Minibinder designs against a bacterial aromatic-ring-hydroxylating dioxygenase

The starting design, a 68-residue minibinder, laid two helices across a β-sheet of a bacterial aromatic-ring-hydroxylating dioxygenase.

Target: MGADVWDGDPELIADHDLLHRVQAFTNREARLLDTGRVREWLDEMIHPDIRYVIISRQLRYIEERRYLQPDTVFIYDDDHGALNARVEQQLHPQNWRINPREAYVRIGTNLEVTKGSAKDRLFVRTNWHLRRMRRQYQIDDFIYSRHDELVITPDQGFKFVKRFIAFAERGVQGRNMTLFL

Starting design: MRILLFIDGEKKYEFEDVDEFIERLFRLIFSGRITDDEGVEILRALDRKMREEPGAEELIIEIRRRRR

In silico complex, binder last:
Amino acid sequence: MGADVWDGDPELIADHDLLHRVQAFTNREARLLDTGRVREWLDEMIHPDIRYVIISRQLRYIEERRYLQPDTVFIYDDDHGALNARVEQQLHPQNWRINPREAYVRIGTNLEVTKGSAKDRLFVRTNWHLRRMRRQYQIDDFIYSRHDELVITPDQGFKFVKRFIAFAERGVQGRNMTLFL
Amino acid sequence: MRILLFIDGEKKYEFEDVDEFIERLFRLIFSGRITDDEGVEILRALDRKMREEPGAEELIIEIRRRRR
Repeated sequence: MGADVWDGDPELIADHDLLHRVQAFTNREARLLDTGRVREWLDEMIHPDIRYVIISRQLRYIEERRYLQPDTVFIYDDDHGALNARVEQQLHPQNWRINPREAYVRIGTNLEVTKGSAKDRLFVRTNWHLRRMRRQYQIDDFIYSRHDELVITPDQGFKFVKRFIAFAERGVQGRNMTLFL
Repeated sequence: MRILLFIDGEKKYEFEDVDEFIERLFRLIFSGRITDDEGVEILRALDRKMREEPGAEELIIEIRRRRR
């Protein structure tokens, strides 16, 4: 290990009021996403300059031969426009009549808040367990770490401006990401 | 699998495994030591290397910074 890599863990913010407000903000996000209110989520909580990156590795062992695909990293890299397209696709009336809505419940924990890149920025790290329930009683569980940057707005609210997500074991696959994480 | 990250021909970072690599890379991105675009480029390079060198004990990932 090189000495230049290990700066140690950043000092966590201990301001109880700030931590409570960040927790409430992320709780509202979870509520909006779990109840299908993705238009509200995008319009109210996501900064126009959002960079939204998801990394998945579990796809390497899907095939029956197990070694057809070597270890791979599947990357989703979205800006606000791409997220808007995904929101519109999810809310399209034809989608609901042909493919009934999936149900979601997500639990976030281990909230850590540190100072961000500027006075009006915060870094937020959380761990998530997302359960997706599909027709035919199929249940999928996704466990992941989430790294966010928040902008503190002039009215002392927040917006997400950066999100990087890594799945440790089980991930998502395919060209069209259908989950909002 | 160990991962070595070279920037402009110089070994800048070394990681013990892919999980450490991703976690520490995110810290580098969020701290500004690596830009968002550089971070995504590094992740895409990781994808290519893992597919090109299956079972390798060590991967070398390199990026070149654009001047100005």

On the binder's first helix, F26 and F30 rested against target H147, F164 and their neighbours. On the second, L43 met target I55, while D36 and D37 formed salt bridges with target K162 and R51. All structures and binding effects described here were computed, and none was measured. Each mutant was built from the incumbent, the best design so far, and compared with it.

1. I22Y enlarged a first-helix residue that had only grazed target I55, R57 and A166. The modelled interface deteriorated, and the swap was dropped. The tyrosine leaned on target R57, but binder V18 lost that same partner, suggesting that the ring displaced existing packing.

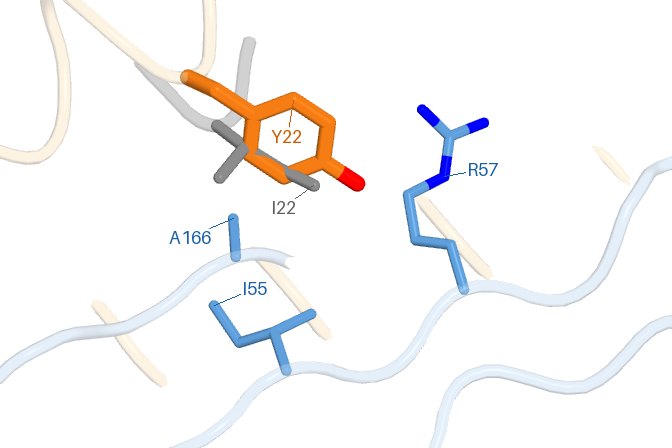
I22Y beside target I55, R57 and A166, with the old side chain gray, the new one orange and target residues blue. Each close-up shows one of several predicted models, with close polar atoms joined by dashes; some don't hold up in repeat predictions, and the text doesn't count them.

2. R27P replaced a first-helix arginine paired with target D9, and V40I enlarged a second-helix valine touching target D77. This mutant was a poorer predicted binder and was discarded. P27 held no steady contact, I40 met target V53 instead, and binder E23 lost its salt bridge to target R125. Proline may have strained the helix, though neither swap was tried alone.

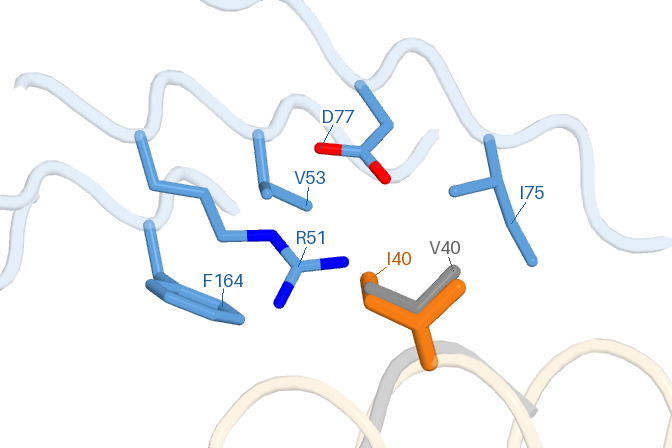
V40I among target R51, V53, I75, D77 and F164.

3. D47E lengthened a second-helix acid that lay against target V73 and hydrogen-bonded to its backbone. Predicted affinity rose, and the mutant became the incumbent. E47 kept the packing but lost the hydrogen bond. Its extra methylene may suit this nonpolar strand surface, although the contacts did not clearly explain the gain.

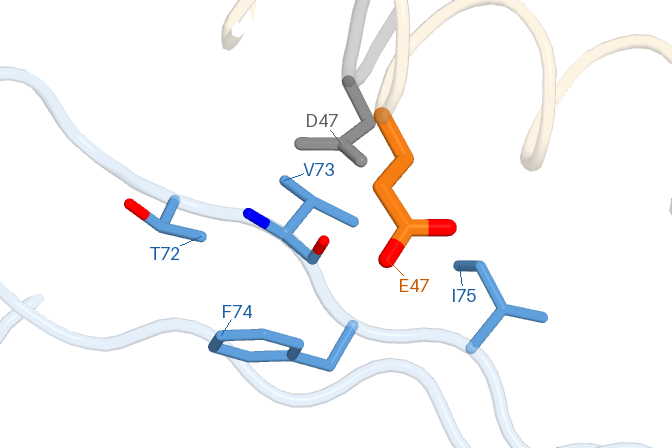
D47E beside target T72, V73, F74 and I75.

4. I22Q made a residue now resting on target I55 polar, while D36N neutralized the binder's partner for target K162. The predicted loss was large, and the incumbent stayed. The mutant could not be placed on the target with confidence. Giving up either hydrophobic packing or a charge pair could have been responsible.

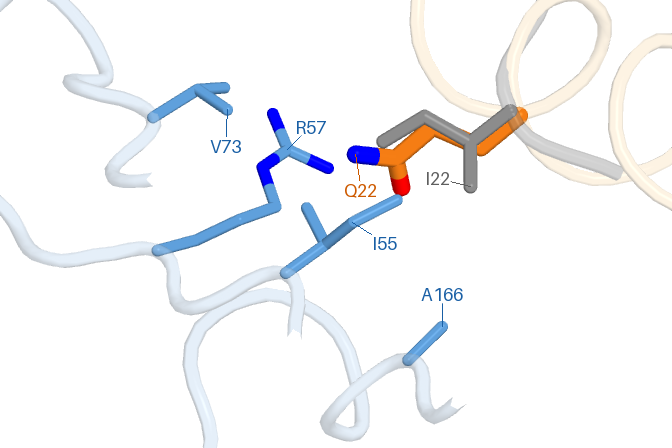
I22Q near target I55, R57, V73 and A166, with the mutant laid onto the earlier design's pose.

5. F30M replaced the ring seated among target F123, H147, D148, K162 and F164, and E47D restored the shorter acid at target V73. The pair was predicted to destabilize the complex and was not kept. The binder shifted, M30 retained the ring's partners except target D148, and D47 regained its backbone hydrogen bond. Flexible methionine may have filled the site less well, but the reversal at 47 could also account for the loss.

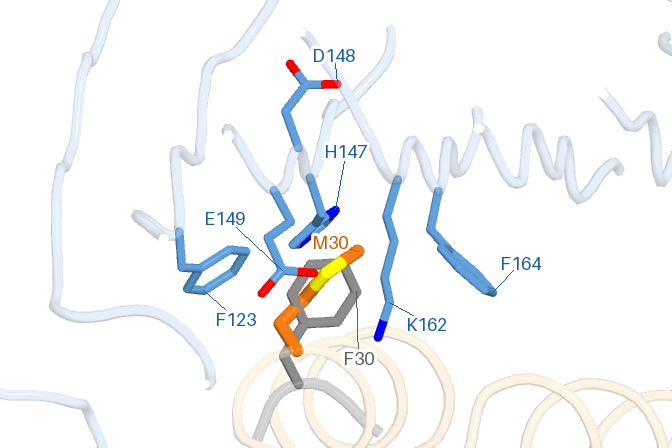
F30M among target F123, H147, D148, E149, K162 and F164.

6. L43Q put an amide in place of the second-helix leucine lying on target I55 and I75. Predicted affinity fell sharply, so leucine stayed. No reliable binding pose emerged. Glutamine is close to leucine in size, so the likely cost was burying a polar group against isoleucines that could not hydrogen-bond with it.

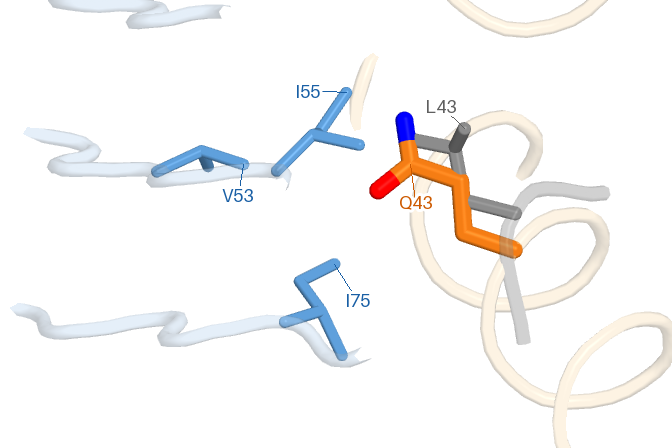
L43Q near target V53, I55 and I75.

7. F15W enlarged a residue on the binder's second strand that brushed target W6, and L43W enlarged the leucine on target I55 and I75. This was a much poorer predicted binder and was set aside. Its position on the target was uncertain. Tryptophan may have been too bulky at 43, or may have disturbed the binder's own fold at 15.

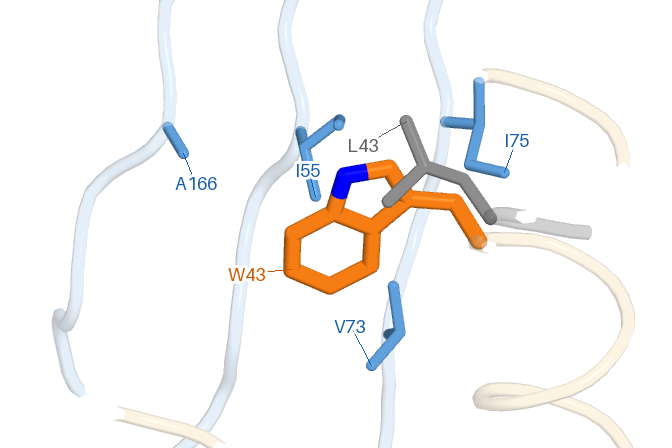
L43W near target I55, V73, I75 and A166.

8. L43F placed a phenyl ring where leucine met target I55 and I75. Predicted affinity was essentially unchanged, and the incumbent stood. F43 kept both partners, while binder I22 and L46 picked up target R57 and V73, respectively. The patch apparently accepted a larger nonpolar side chain without rewarding it.

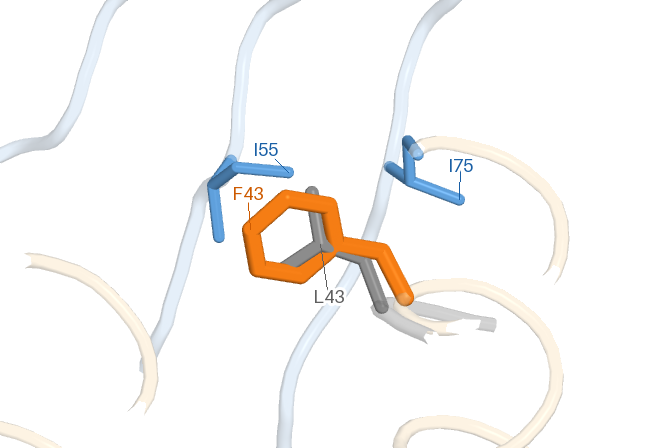
L43F against target I55 and I75.

9. F30Y added a hydroxyl to the ring beside target F123, H147 and F164, and L43M put a more flexible side chain at the site facing target I55 and I75. The modelled interface deteriorated severely, and neither swap was retained. There was no dependable pose to inspect. A buried hydroxyl lacking a partner was one possible cause, and looser packing at 43 was another.

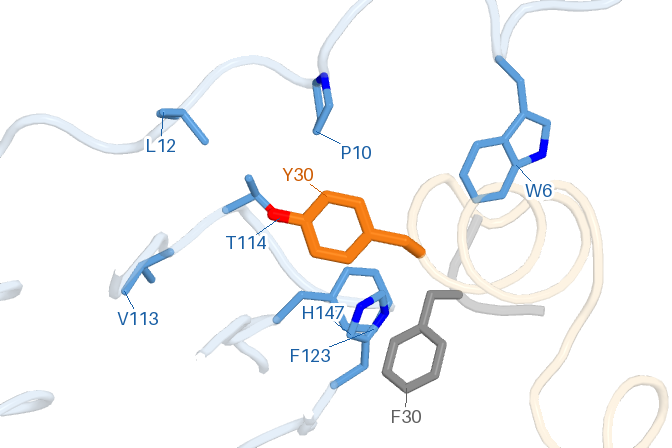
F30Y with target W6, P10, L12, V113, T114, F123 and H147.

10. F26I shrank the first-helix residue covering target I55, H147, F164, I165 and A166, while R33K changed a loop arginine that by now only skimmed target A3 and D4. The result was a predicted gain and a new incumbent. I26 kept target I55, H147 and F164, whereas K33 had no lasting contact. A compact hydrophobe may have let the helix settle better on the sheet, but the swaps were not tested separately.

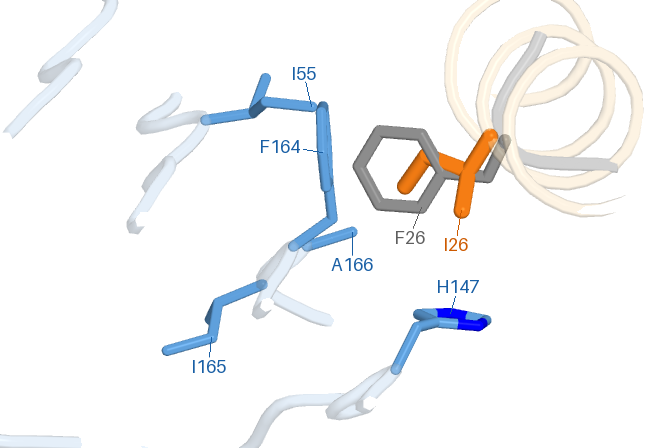
F26I among target I55, H147, F164, I165 and A166.

11. K12R changed a binder strand residue with no regular target partner, and I26A trimmed the isoleucine on target I55, H147 and F164. Predicted affinity dropped steeply, leaving the incumbent in place. R12 merely brushed target D4. A26 no longer reached target I55, and binder F30 lost target F164. Alanine probably left the core of the interface underfilled, though K12R may have contributed.

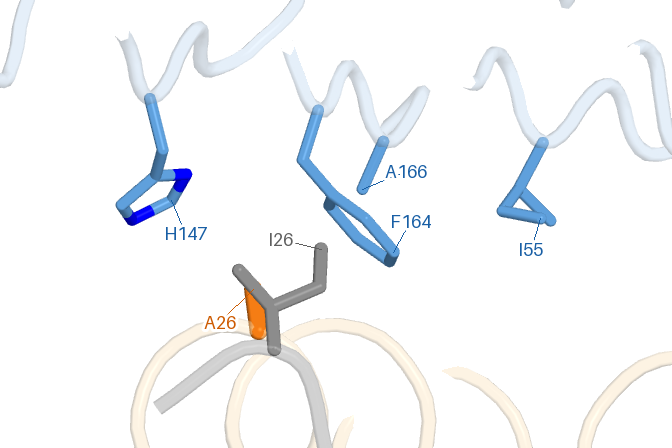
I26A near target I55, H147, F164 and A166.

12. F30I exchanged the ring among target F123, H147, D148, K162 and F164 for a branched side chain, and R51A shortened a second-helix binder arginine with no steady contact. The mutant was predicted to destabilize the complex and was dropped. I30 held only target F123, and A51 grazed target R60. Lost packing at 30 was the likelier cause, suggesting that this site needed more reach than isoleucine offered.

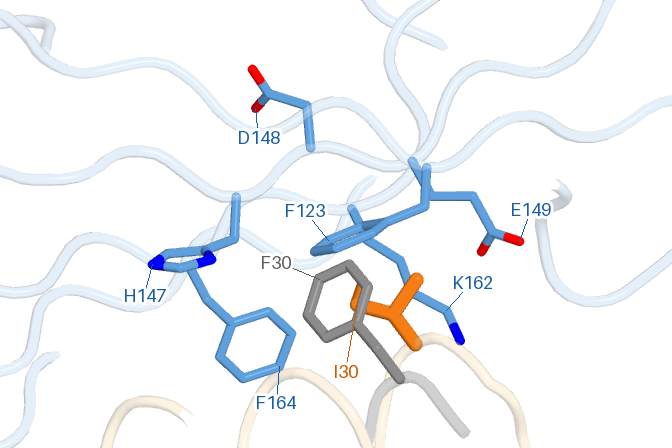
F30I among target F123, H147, D148, E149, K162 and F164.

13. R24K replaced a first-helix arginine resting on target W6, and K33Y made a loop residue without a steady partner aromatic. The modelled interface improved, and both swaps entered the incumbent. Neither new side chain touched the target consistently, although binder V40 gained target F164. The contacts left the improvement largely unexplained.

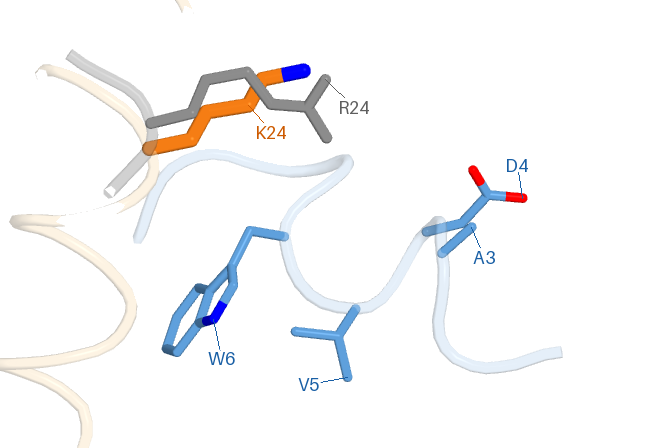
R24K near target A3, D4, V5 and W6.

14. E47D, this time alone, shortened the glutamate that now spanned target V73 and I75. A predicted loss followed, and glutamate stayed. D47 reached only V73. Binder D36 lost its salt bridge to target K162, and R44 its hydrogen bond to the backbone of target I75. New contacts, including binder Y33 with target W6, did not compensate. The longer acid probably helped seat the second helix, consistent with mutant 3.

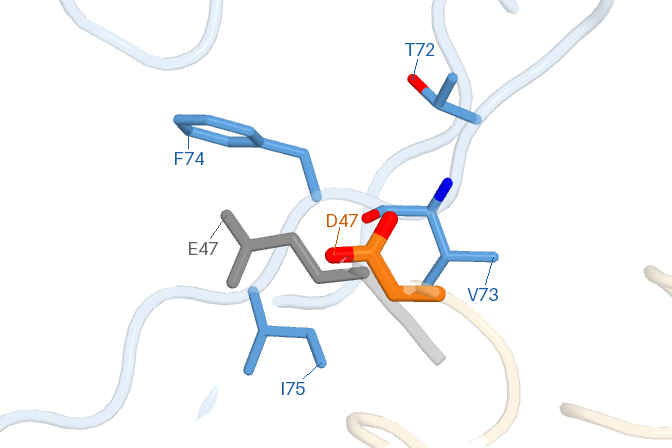
E47D beside target T72, V73, F74 and I75.

15. D36E lengthened the acid paired with target K162, and D37H replaced the one paired with target R51. The mutant was a poorer predicted binder and was not adopted. E36 kept its salt bridge and added packing on target R51 and F164, but H37 made only glancing contact with that arginine. Binder R44 again lost its hydrogen bond to target I75. The missing charge pair at 37 was a plausible cause, though not an isolated one.

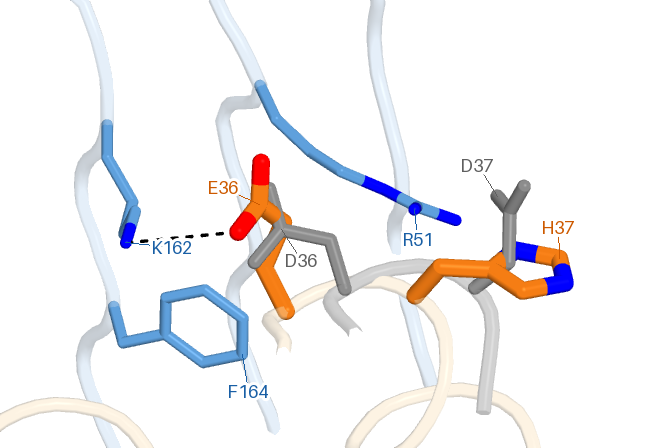
D36E and D37H beside target R51, K162 and F164.

The best design overall was mutant 13, which differed from the start by R24K, F26I, R33Y and D47E. It was a far better predicted binder than the starting design, with a confidently modelled interface.

Final design: MRILLFIDGEKKYEFEDVDEFIEKLIRLIFSGYITDDEGVEILRALERKMREEPGAEELIIEIRRRRR

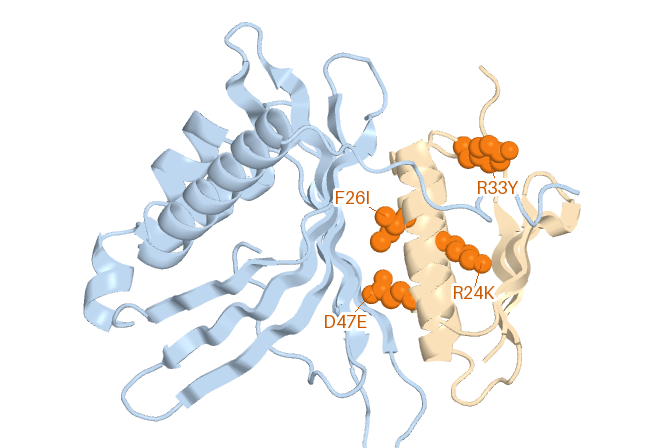
The final complex, with the target pale blue, the binder pale orange and side chains that differ from the start as orange spheres.

The predictions favored a well-fitted hydrophobic core on the target's sheet. That meant isoleucine at binder position 26 against target I55, H147 and F164, phenylalanine at 30 reaching target F123, H147 and F164, and leucine or phenylalanine at 43 over target I55 and I75. Isoleucine at 22 bordered this core. Around it, they favored glutamate over aspartate at 47, along target V73 and I75, and retained aspartates at 36 and 37, opposite target K162 and R51. K24 and Y33 belonged to the best design but had no clear interface role.

The clearest swaps to avoid, each predicted to weaken binding on its own, were glutamine at 43, tyrosine at 22 and aspartate at 47. Alanine at 26, proline at 27, tryptophan or methionine at 43, replacements for F30 and removal of the charge at 36 or 37 also looked unfavorable, although that evidence came only from paired swaps.